How does a small protein hold on to a surface that is partly greasy and partly charged? The target here is the flagellar protein FliJ from Alteromonadaceae, and its largely helical site mixes leucine, methionine and alanine with arginine, lysine and glutamine. A binder must cover the nonpolar side chains while leaving the polar ones with partners or access to water.

Target sequence: MARRALHLMEQRLAEQEQQAARDYAAARQQLDQFKTQLNNLEDYRRGYLKQALAKGKDGTTADGFHQYQLFIQKLELAGQQQMKTVFQMEQNLNKAHQNWIELQTKRKAMLHLIEQDRHREVIRQDKIEQKQLDEYAQMAFQRRLSEV

Starting design, a 94-residue minibinder: MKKIKLPEKELKPVMIILAPKEMKEEAKKRFKKIIERLKKILKLPKEEAKKELKKFLEDIKEPPENSSESYVNFLDNLAFFFENFFEELFEELD

Co-folded model of the target and the binder:
């Protein structure tokens, strides 16, 4: 029926699917970067804690040891904030993935609809041809009747 | 002159496919209203029908405030399909 409109819609869905795939890949890359930053922050915190423990055994002044504890607390807060950001980014990544899959499903369903329409047209053409063959058989039969 | 017959059975699957997953039932209700409006428009003289179809396309693309991105995309895709569908339909009449 509107075969051109169906094909144009499939092409538009294909373009949308490709953009969604790029969006998913970008979100994945950004998440990987933030996870690496979180791991680096954790490594830095552990190294600093090891230094603070070593200095506590050396009899460092109370003021100096207190500054170590305050900085460790700041590193823990930064890590907690980064973990919250990573969690939100994982939620966004899941949404981007689902959007990509939904568009792929819509594109494939549209292709199936296009194939169904093509198949109906083949059946329609076969019926027209069969009707023409039946008309030829009827005309040949009528001709034989009139020849008597 | 020539009567335009909407292929309702072929149009319904298109609208359902384009609808957001969570709104498939709303899409069926919207389809019914769209078909009734299009039937009225296609009874009009050709030039008046073209004017009303342009308004119909504008109405489809007007999302409610705070619409989700998926719903806005659905309306954009729907308008894109019907715009091309009407162009093809009118070419077949000419």
């Amino acid at each position: 029926m509107a075969r051109r409109a169906l094909h144009l819609m499939e092409q538009r869905l294909a373009e949308q699917e490709q953009q969604a795939a790029r969006d998913y890949a970008a979100a994945r890359q950004q998440l990987d970067q933030f996870k690496t930053q979180l791991n680096n922050l954790e490594d830095y915190r552990r190294g600093y804690l090891k230094q603070a423990l070593a200095k506590g055994k050396d009899g460092t002044t109370a003021d100096g040891f207190h500054q170590y504890q305050l900085f460790i607390q700041k590193l823990e807060l930064a890590g907690q904030q980064q973990m919250k950001t990573v969690f939100q980014m994982e939620q966004n990544l899941n949404k981007a993935h689902q959007n990509w899959i939904e568009l792929q499903t819509k594109r494939k369903a549209m292709l199936h609809l296009i194939e169904q329409d093509r198949h109906r047209e083949v059946i329609r053409q076969d019926k027209i041809e069969q009707k023409q063959l039946d008309e030829y058989a009827q005309m040949a039969f009528q001709r034989r009747l009139s020849e008597v | 002159m020539k009567k335009i017959k909407l292929p309702e059975k072929e149009l319904k699957p298109v609208m359902i496919i384009l609808a957001p997953k969570e709104m498939k039932e709303e899409a069926k209700k919207r389809f019914k209203k769209i078909i009734e409006r299009l039937k009225k428009i296609l009874k009009l003289p050709k030039e008046e029908a073209k004017k009303e179809l342009k308004k119909f396309l504008e109405d489809i693309k007007e999302p409610p405030e705070n619409s989700s991105e998926s719903y806005v995309n659905f309306l954009d895709n729907l308008a894109f399909f019907f715009e091309n569908f009407f162009e093809e339909l009118f070419e077949e009449l000419d």

Every structure and every shift in binding described here is computed, and none has been confirmed by measurement.

At the start, the binder's helix 1 lays Ile17 and Leu18 against a patch around target Met110. Its helix 4 runs along the target's N-terminal stretch, with Phe80 and Phe81 flanking target Met9. Each step applies changes to the incumbent, the best design so far.

## Step 1: positions 76, 80 and 91

Given D76Y, F80H and E91P, the variant is expected to fall short of the incumbent in binding. On helix 4, Phe80 lies against target Leu8, Met9 and Arg12, Glu91 forms a salt bridge with target Arg4, and Asp76 grazes that same Arg12. The variant docks differently: His80 meets target Gln81, while Tyr76 and Pro91 find no lasting partner. Lost nonpolar cover, lost charge and a proline in a helix could all contribute.

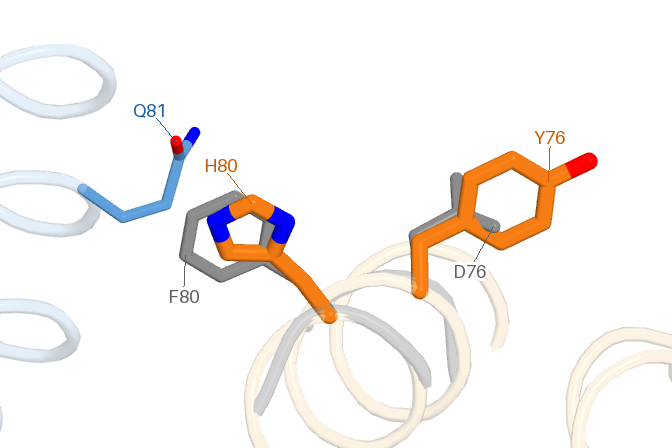
F80H and D76Y near target Gln81, with the old binder laid onto the new pose; old side chains are gray, new ones orange and target residues blue. In every panel, a dashed line is a polar contact in that particular model; some don't hold up in repeat predictions, and the text doesn't count them.

## Step 2: positions 80 and 91

F80L with E91D may render the binder far less potent than the incumbent. No reliable pose emerges, so there are no new contacts to read. Leucine offers target Leu8, Met9 and Arg12 less surface than a ring, and aspartate has a shorter reach toward target Arg4, but the two effects cannot be separated.

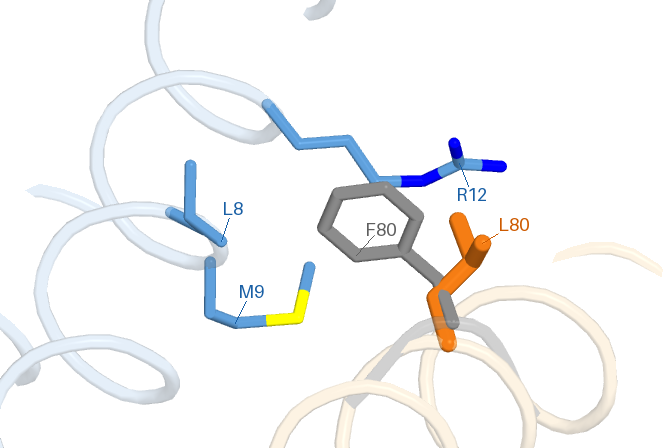
F80L laid onto the earlier pose, beside target Leu8, Met9 and Arg12.

## Step 3: positions 73, 81 and 91

Introduced into this binder, N73H, F81L and E91A are a large predicted setback. The variant's placement is uncertain. In the incumbent, Asn73 only brushes target Gln16 and Leu103, whereas Phe81 nestles against target Ala5, Leu6 and Met9. Leucine may fit that nonpolar patch poorly, though Ala91 also gives up the salt bridge.

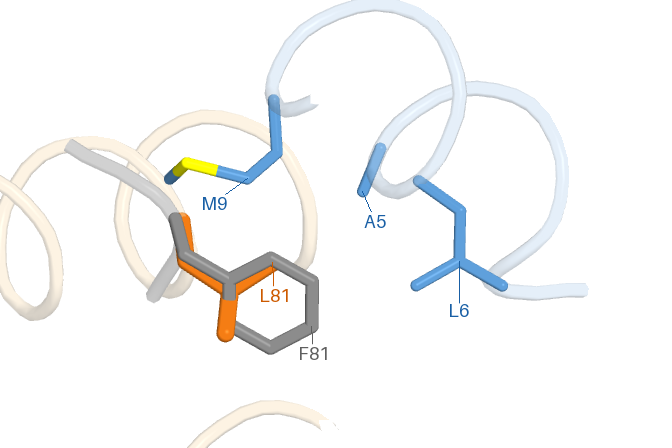
F81L with target Ala5, Leu6 and Met9.

## Step 4: positions 77 and 88

Seemingly, the N77L, E88R variant has a much lower predicted affinity than the incumbent. It yields no trustworthy complex. On helix 4, Asn77 hydrogen-bonds to target Arg12 and Gln16, which a leucine side chain cannot do. Glu88 accepts hydrogen bonds from the target backbone at Arg3, Arg4 and Ala5, where an arginine would probably be repelled.

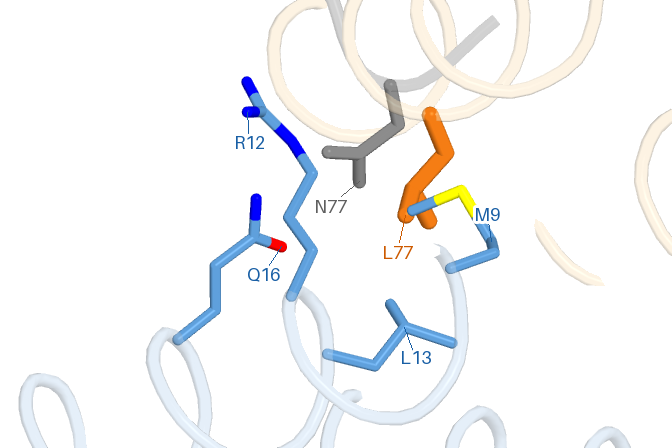
N77L laid onto the earlier pose, with target Met9, Arg12, Leu13 and Gln16.

## Step 5: positions 17 and 91

The I17P and E91Q changes are predicted to hurt binding badly. Ile17 rests on target Lys106, Ala109 and Met110. Proline would shrink that contact and could distort helix 1, while Gln91 removes the charge facing target Arg4. With the pose unresolved, both remain suspects.

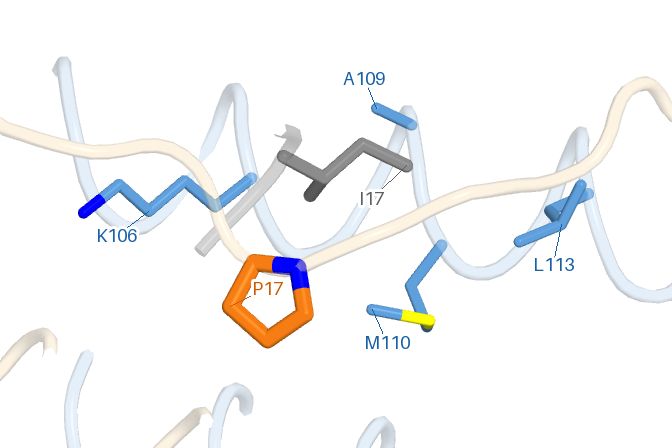
I17P laid onto the earlier pose, with target Lys106, Ala109, Met110 and Leu113.

## Step 6: positions 7, 14 and 20

Given P7A, V14N and P20S, the variant is expected to fall far short of the incumbent. The loop prolines only graze the target, as does Val14 of helix 1, near target Leu6, Met110 and Leu113. Such light contacts do not explain why the pose becomes uncertain. Perhaps the loops loosen, or asparagine is too polar for its surroundings.

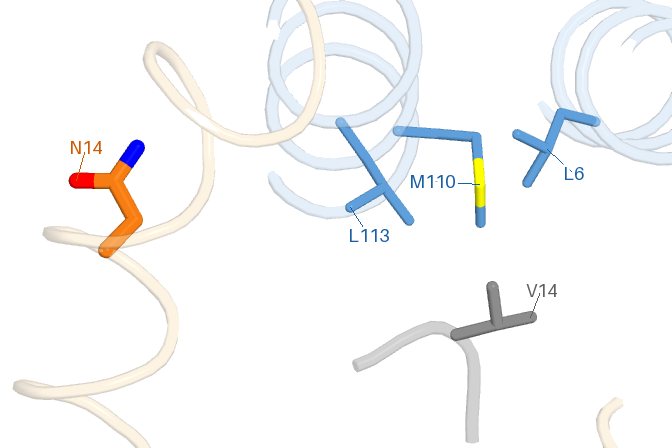
V14N laid onto the earlier pose, near target Leu6, Met110 and Leu113.

## Step 7: positions 21 and 77

K21Y with N77L may render the binder much less potent than the incumbent. Again no dependable pose appears. Lys21, in a loop, has only a glancing contact with target Glu102. Leu77 has now featured in two poor variants, which suggests that target Arg12 and Gln16 need a polar partner, although the change is never tested alone.

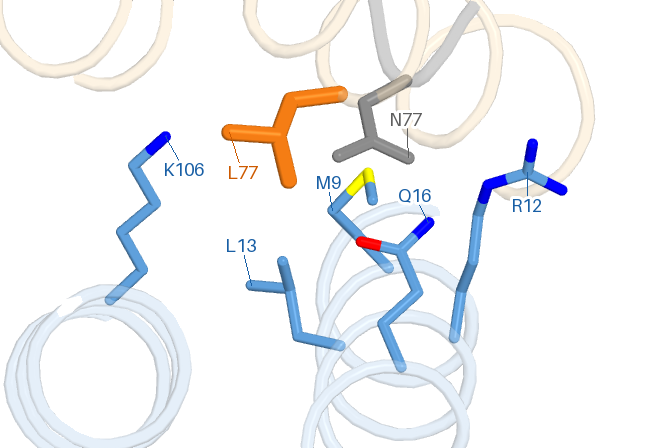
N77L laid onto the earlier pose, with target Met9, Arg12, Leu13, Gln16 and Lys106.

## Step 8: positions 87 and 91

Introduced together, E87R and E91D are a large setback for predicted binding. Both sit on helix 4 near target Arg4, which Glu87 skims and Glu91 pairs with. Reversing one charge and shortening the other plausibly makes this corner unwelcoming to arginine, but the docking is too uncertain to show it.

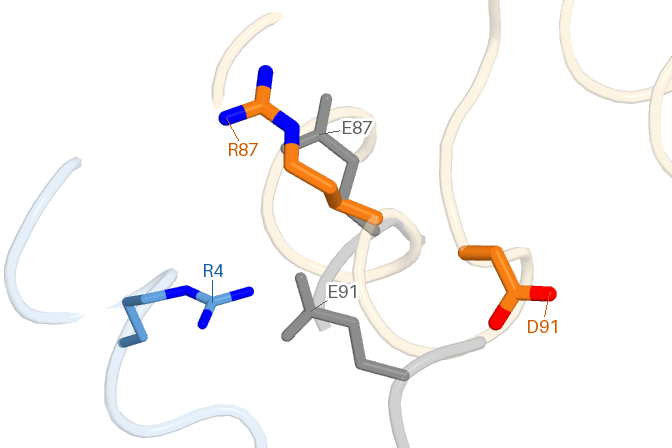
E91D and E87R laid onto the earlier pose, beside target Arg4.

## Step 9: positions 18, 80 and 85

Seemingly, the L18F, F80I, F85V variant has about the same predicted affinity as the incumbent, which stays. Phe18 keeps Leu18's contacts with target Met9 and Leu13 but loses target Met110 and the backbone hydrogen bond to target Lys106. Ile80 retains only target Arg12, and Val85 touches target Ala2 as Phe85 does. New packing of binder Lys9 on target Arg120 and binder Glu10 on target Leu6 may compensate. Evidently position 80 can do without a ring in this setting.

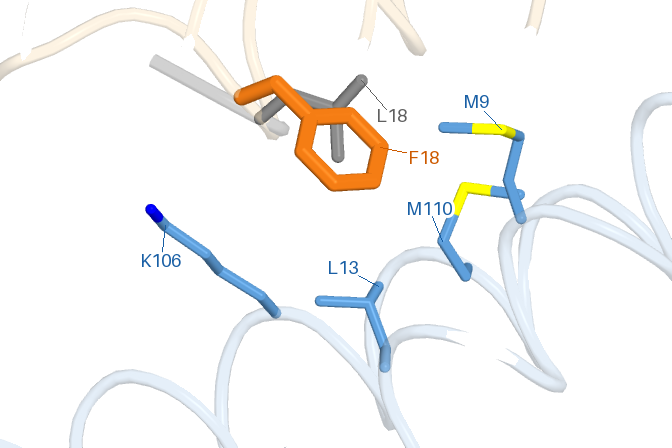
L18F with target Met9, Leu13, Lys106 and Met110.

## Step 10: positions 18, 19 and 88

The L18R, A19M and E88N changes are predicted to hurt binding severely. No convincing pose remains. Arg18 would push a charge among target Met9, Leu13 and Met110, a likely penalty. Met19 adds bulk to a loop beside target Lys106, and Asn88 lacks glutamate's reach and charge toward the target backbone.

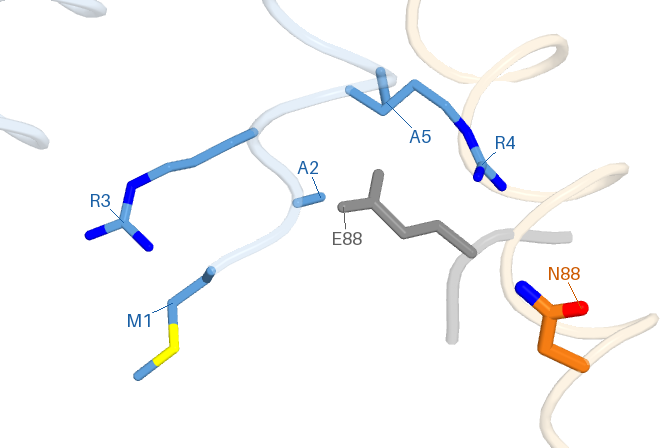
E88N laid onto the earlier pose, with target Met1, Ala2, Arg3, Arg4 and Ala5.

## Step 11: positions 14, 18 and 19

Given V14E, L18Q and A19N, the variant is expected to bind far less well than the incumbent. It cannot be placed reliably. All three replace nonpolar side chains with polar ones, and positions 14 and 18 face the target's leucines and methionines. Stripping water from polar groups without offering them partners is a probable cost.

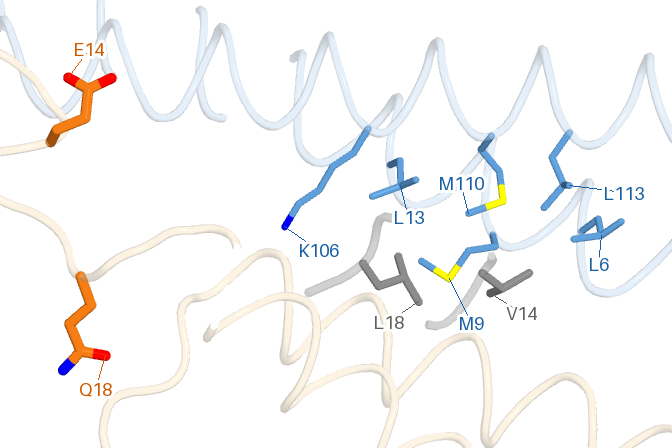
L18Q and V14E laid onto the earlier pose, with target Leu6, Met9, Leu13, Lys106, Met110 and Leu113.

## Step 12: positions 17, 19 and 81

I17Q, A19E and F81Y may render the binder far less potent than the incumbent. The pose is again in doubt. Gln17 would bring an amide toward target Ala109 and Met110, Glu19 a charge into the loop, and Tyr81 a hydroxyl toward target Ala5, Leu6 and Met9. Excess polarity is a reasonable reading, with no single culprit established.

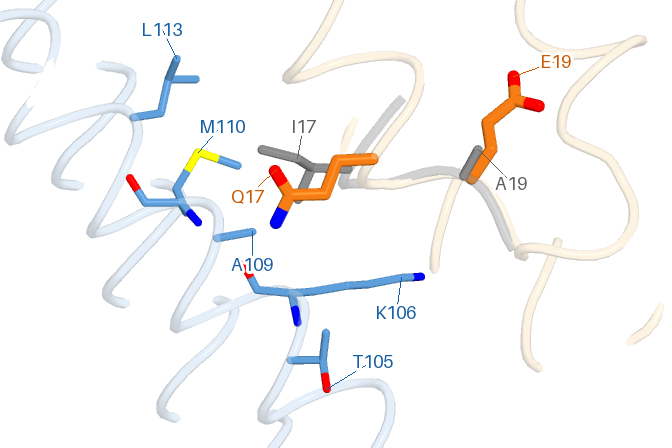
I17Q and A19E laid onto the earlier pose, with target Thr105, Lys106, Ala109, Met110 and Leu113.

## Step 13: positions 30 and 53

Introduced into this binder, R30L and L53R are a predicted improvement, and the variant becomes the incumbent. These positions, on helices 2 and 3, make no sustained target contact before or after. Binder Glu10 leaves target Met1 and approaches the like-charged target Asp117, which hardly explains a gain. An effect on the binder's own fold is possible.

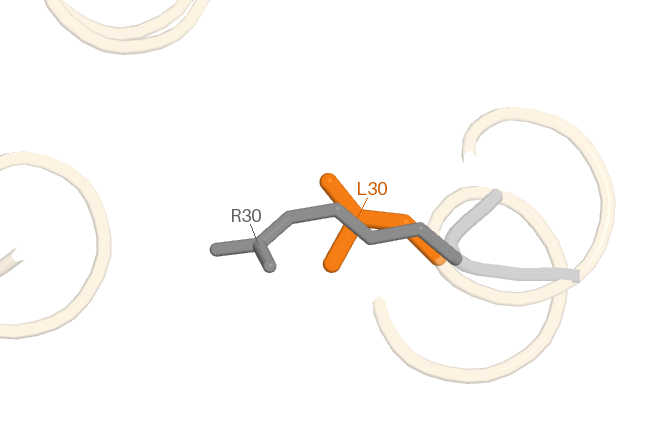
R30L, with no target residue close enough to be drawn.

## Step 14: positions 85 and 88

Seemingly, the F85Y, E88A variant matches the incumbent in predicted affinity, more or less, and it is not kept. Tyr85 preserves the contact with target Ala2, and binder Glu10 returns to target Met1. Ala88 gives up the hydrogen bonds to the target backbone, so these appear dispensable here. The poor results with Arg88 and Asn88 may reflect those particular side chains or their accompanying changes.

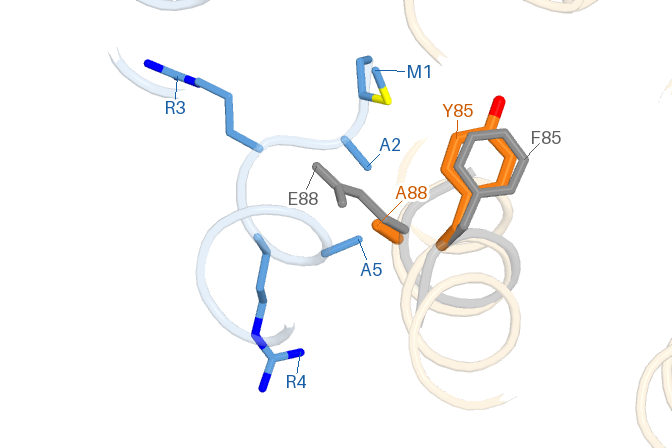
E88A and F85Y with target Met1, Ala2, Arg3, Arg4 and Ala5.

## Step 15: positions 18 and 80

The L18A and F80W changes are predicted to be roughly neutral for binding, so the incumbent stands. Ala18 loses leucine's packing but keeps the backbone hydrogen bond to target Lys106. Trp80 covers target Met9 and Arg12 but not Leu8, while binder Val14 settles onto target Met110, perhaps compensating. At position 18, nonpolar character seems to matter more than size.

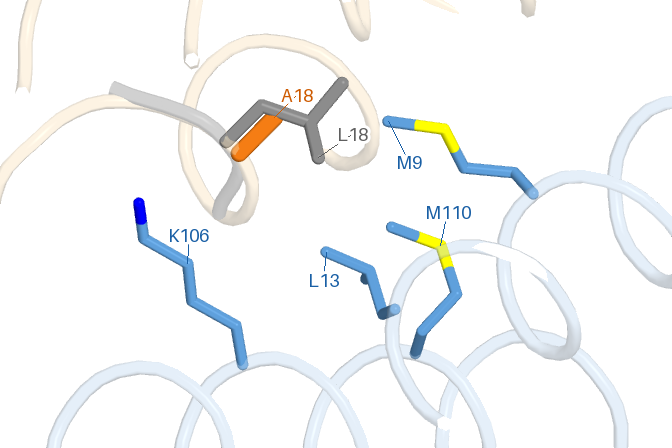
L18A with target Met9, Leu13, Lys106 and Met110.

## Step 16: positions 13, 77 and 83

Given P13K, N77D and E83K, the variant is expected to surpass the incumbent in binding, and it takes over. Asp77 keeps asparagine's contact with target Met9 and hydrogen bond to target Gln16, and now forms a salt bridge with target Arg12. Lys13 still rests on target Leu113 and may suit helix 1 better than proline, despite nearing the like-charged target Arg120. Lys83 has no stable target partner. Binder Pro7 and Glu10 also close on target Met1, and Val14 on target Met110. The salt bridge is an attractive explanation, but the three changes share the credit.

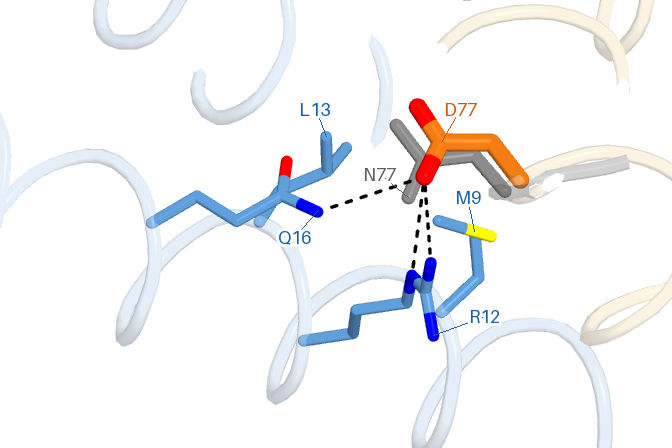
N77D with target Met9, Arg12, Leu13 and Gln16.

## Step 17: positions 19 and 81

A19S with F81Y may render the binder much less potent than the incumbent. Ser19 grazes target Lys106 as alanine does, and Tyr81 still meets target Ala5, Leu6 and Met9. Yet the pose shifts, and binder Pro7 and Glu10 lose target Met1. Each change adds just a hydroxyl, suggesting that at least one of these positions has little tolerance for extra bulk or polarity.

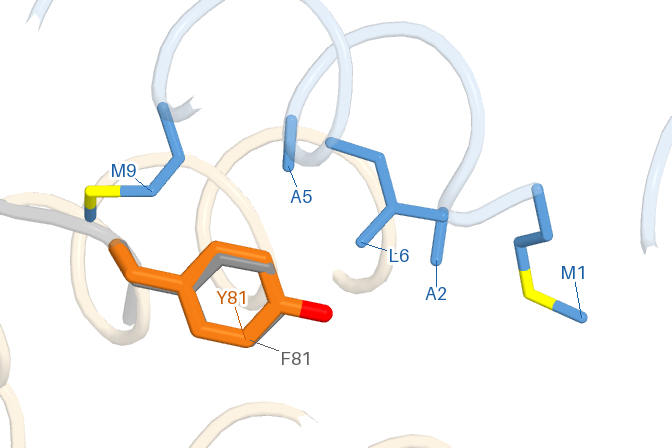
F81Y with target Met1, Ala2, Ala5, Leu6 and Met9.

## What the target wants

The best design comes from step 16 and carries R30L, L53R, P13K, N77D and E83K. It is predicted to bind far better than the start, with a confidently modelled interface.

Final sequence: MKKIKLPEKELKKVMIILAPKEMKEEAKKLFKKIIERLKKILKLPKEEAKKERKKFLEDIKEPPENSSESYVNFLDDLAFFFKNFFEELFEELD

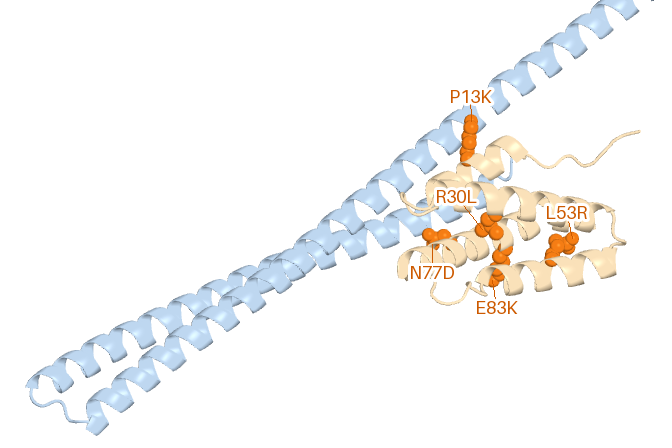
The final complex, with the target pale blue, the binder pale orange and side chains that differ from the start as orange spheres.

The predictions favor a nonpolar center with polar partners at its edge, though every lesson comes from combined changes. On binder helix 1, they favor Val14, Ile17 and a nonpolar residue at 18 around target Met110. On helix 4, they favor Phe81 against target Ala5, Leu6 and Met9, and Asp77 facing target Arg12 and Gln16. Phe80 serves well, with isoleucine and tryptophan tolerated in the combinations tried, unlike leucine and histidine.

The rim appears more flexible: position 85 accepts valine or tyrosine, and 88 accepts alanine. The final model pairs binder Glu10 with target Arg120 and no longer shows Glu91's salt bridge, although every variant replacing Glu91 fares worse.

The predictions argue against polar side chains at binder positions 14, 17 and 18, proline at 17, leucine at 77, added positive charge near target Arg4, and replacing Ala19 or Phe81.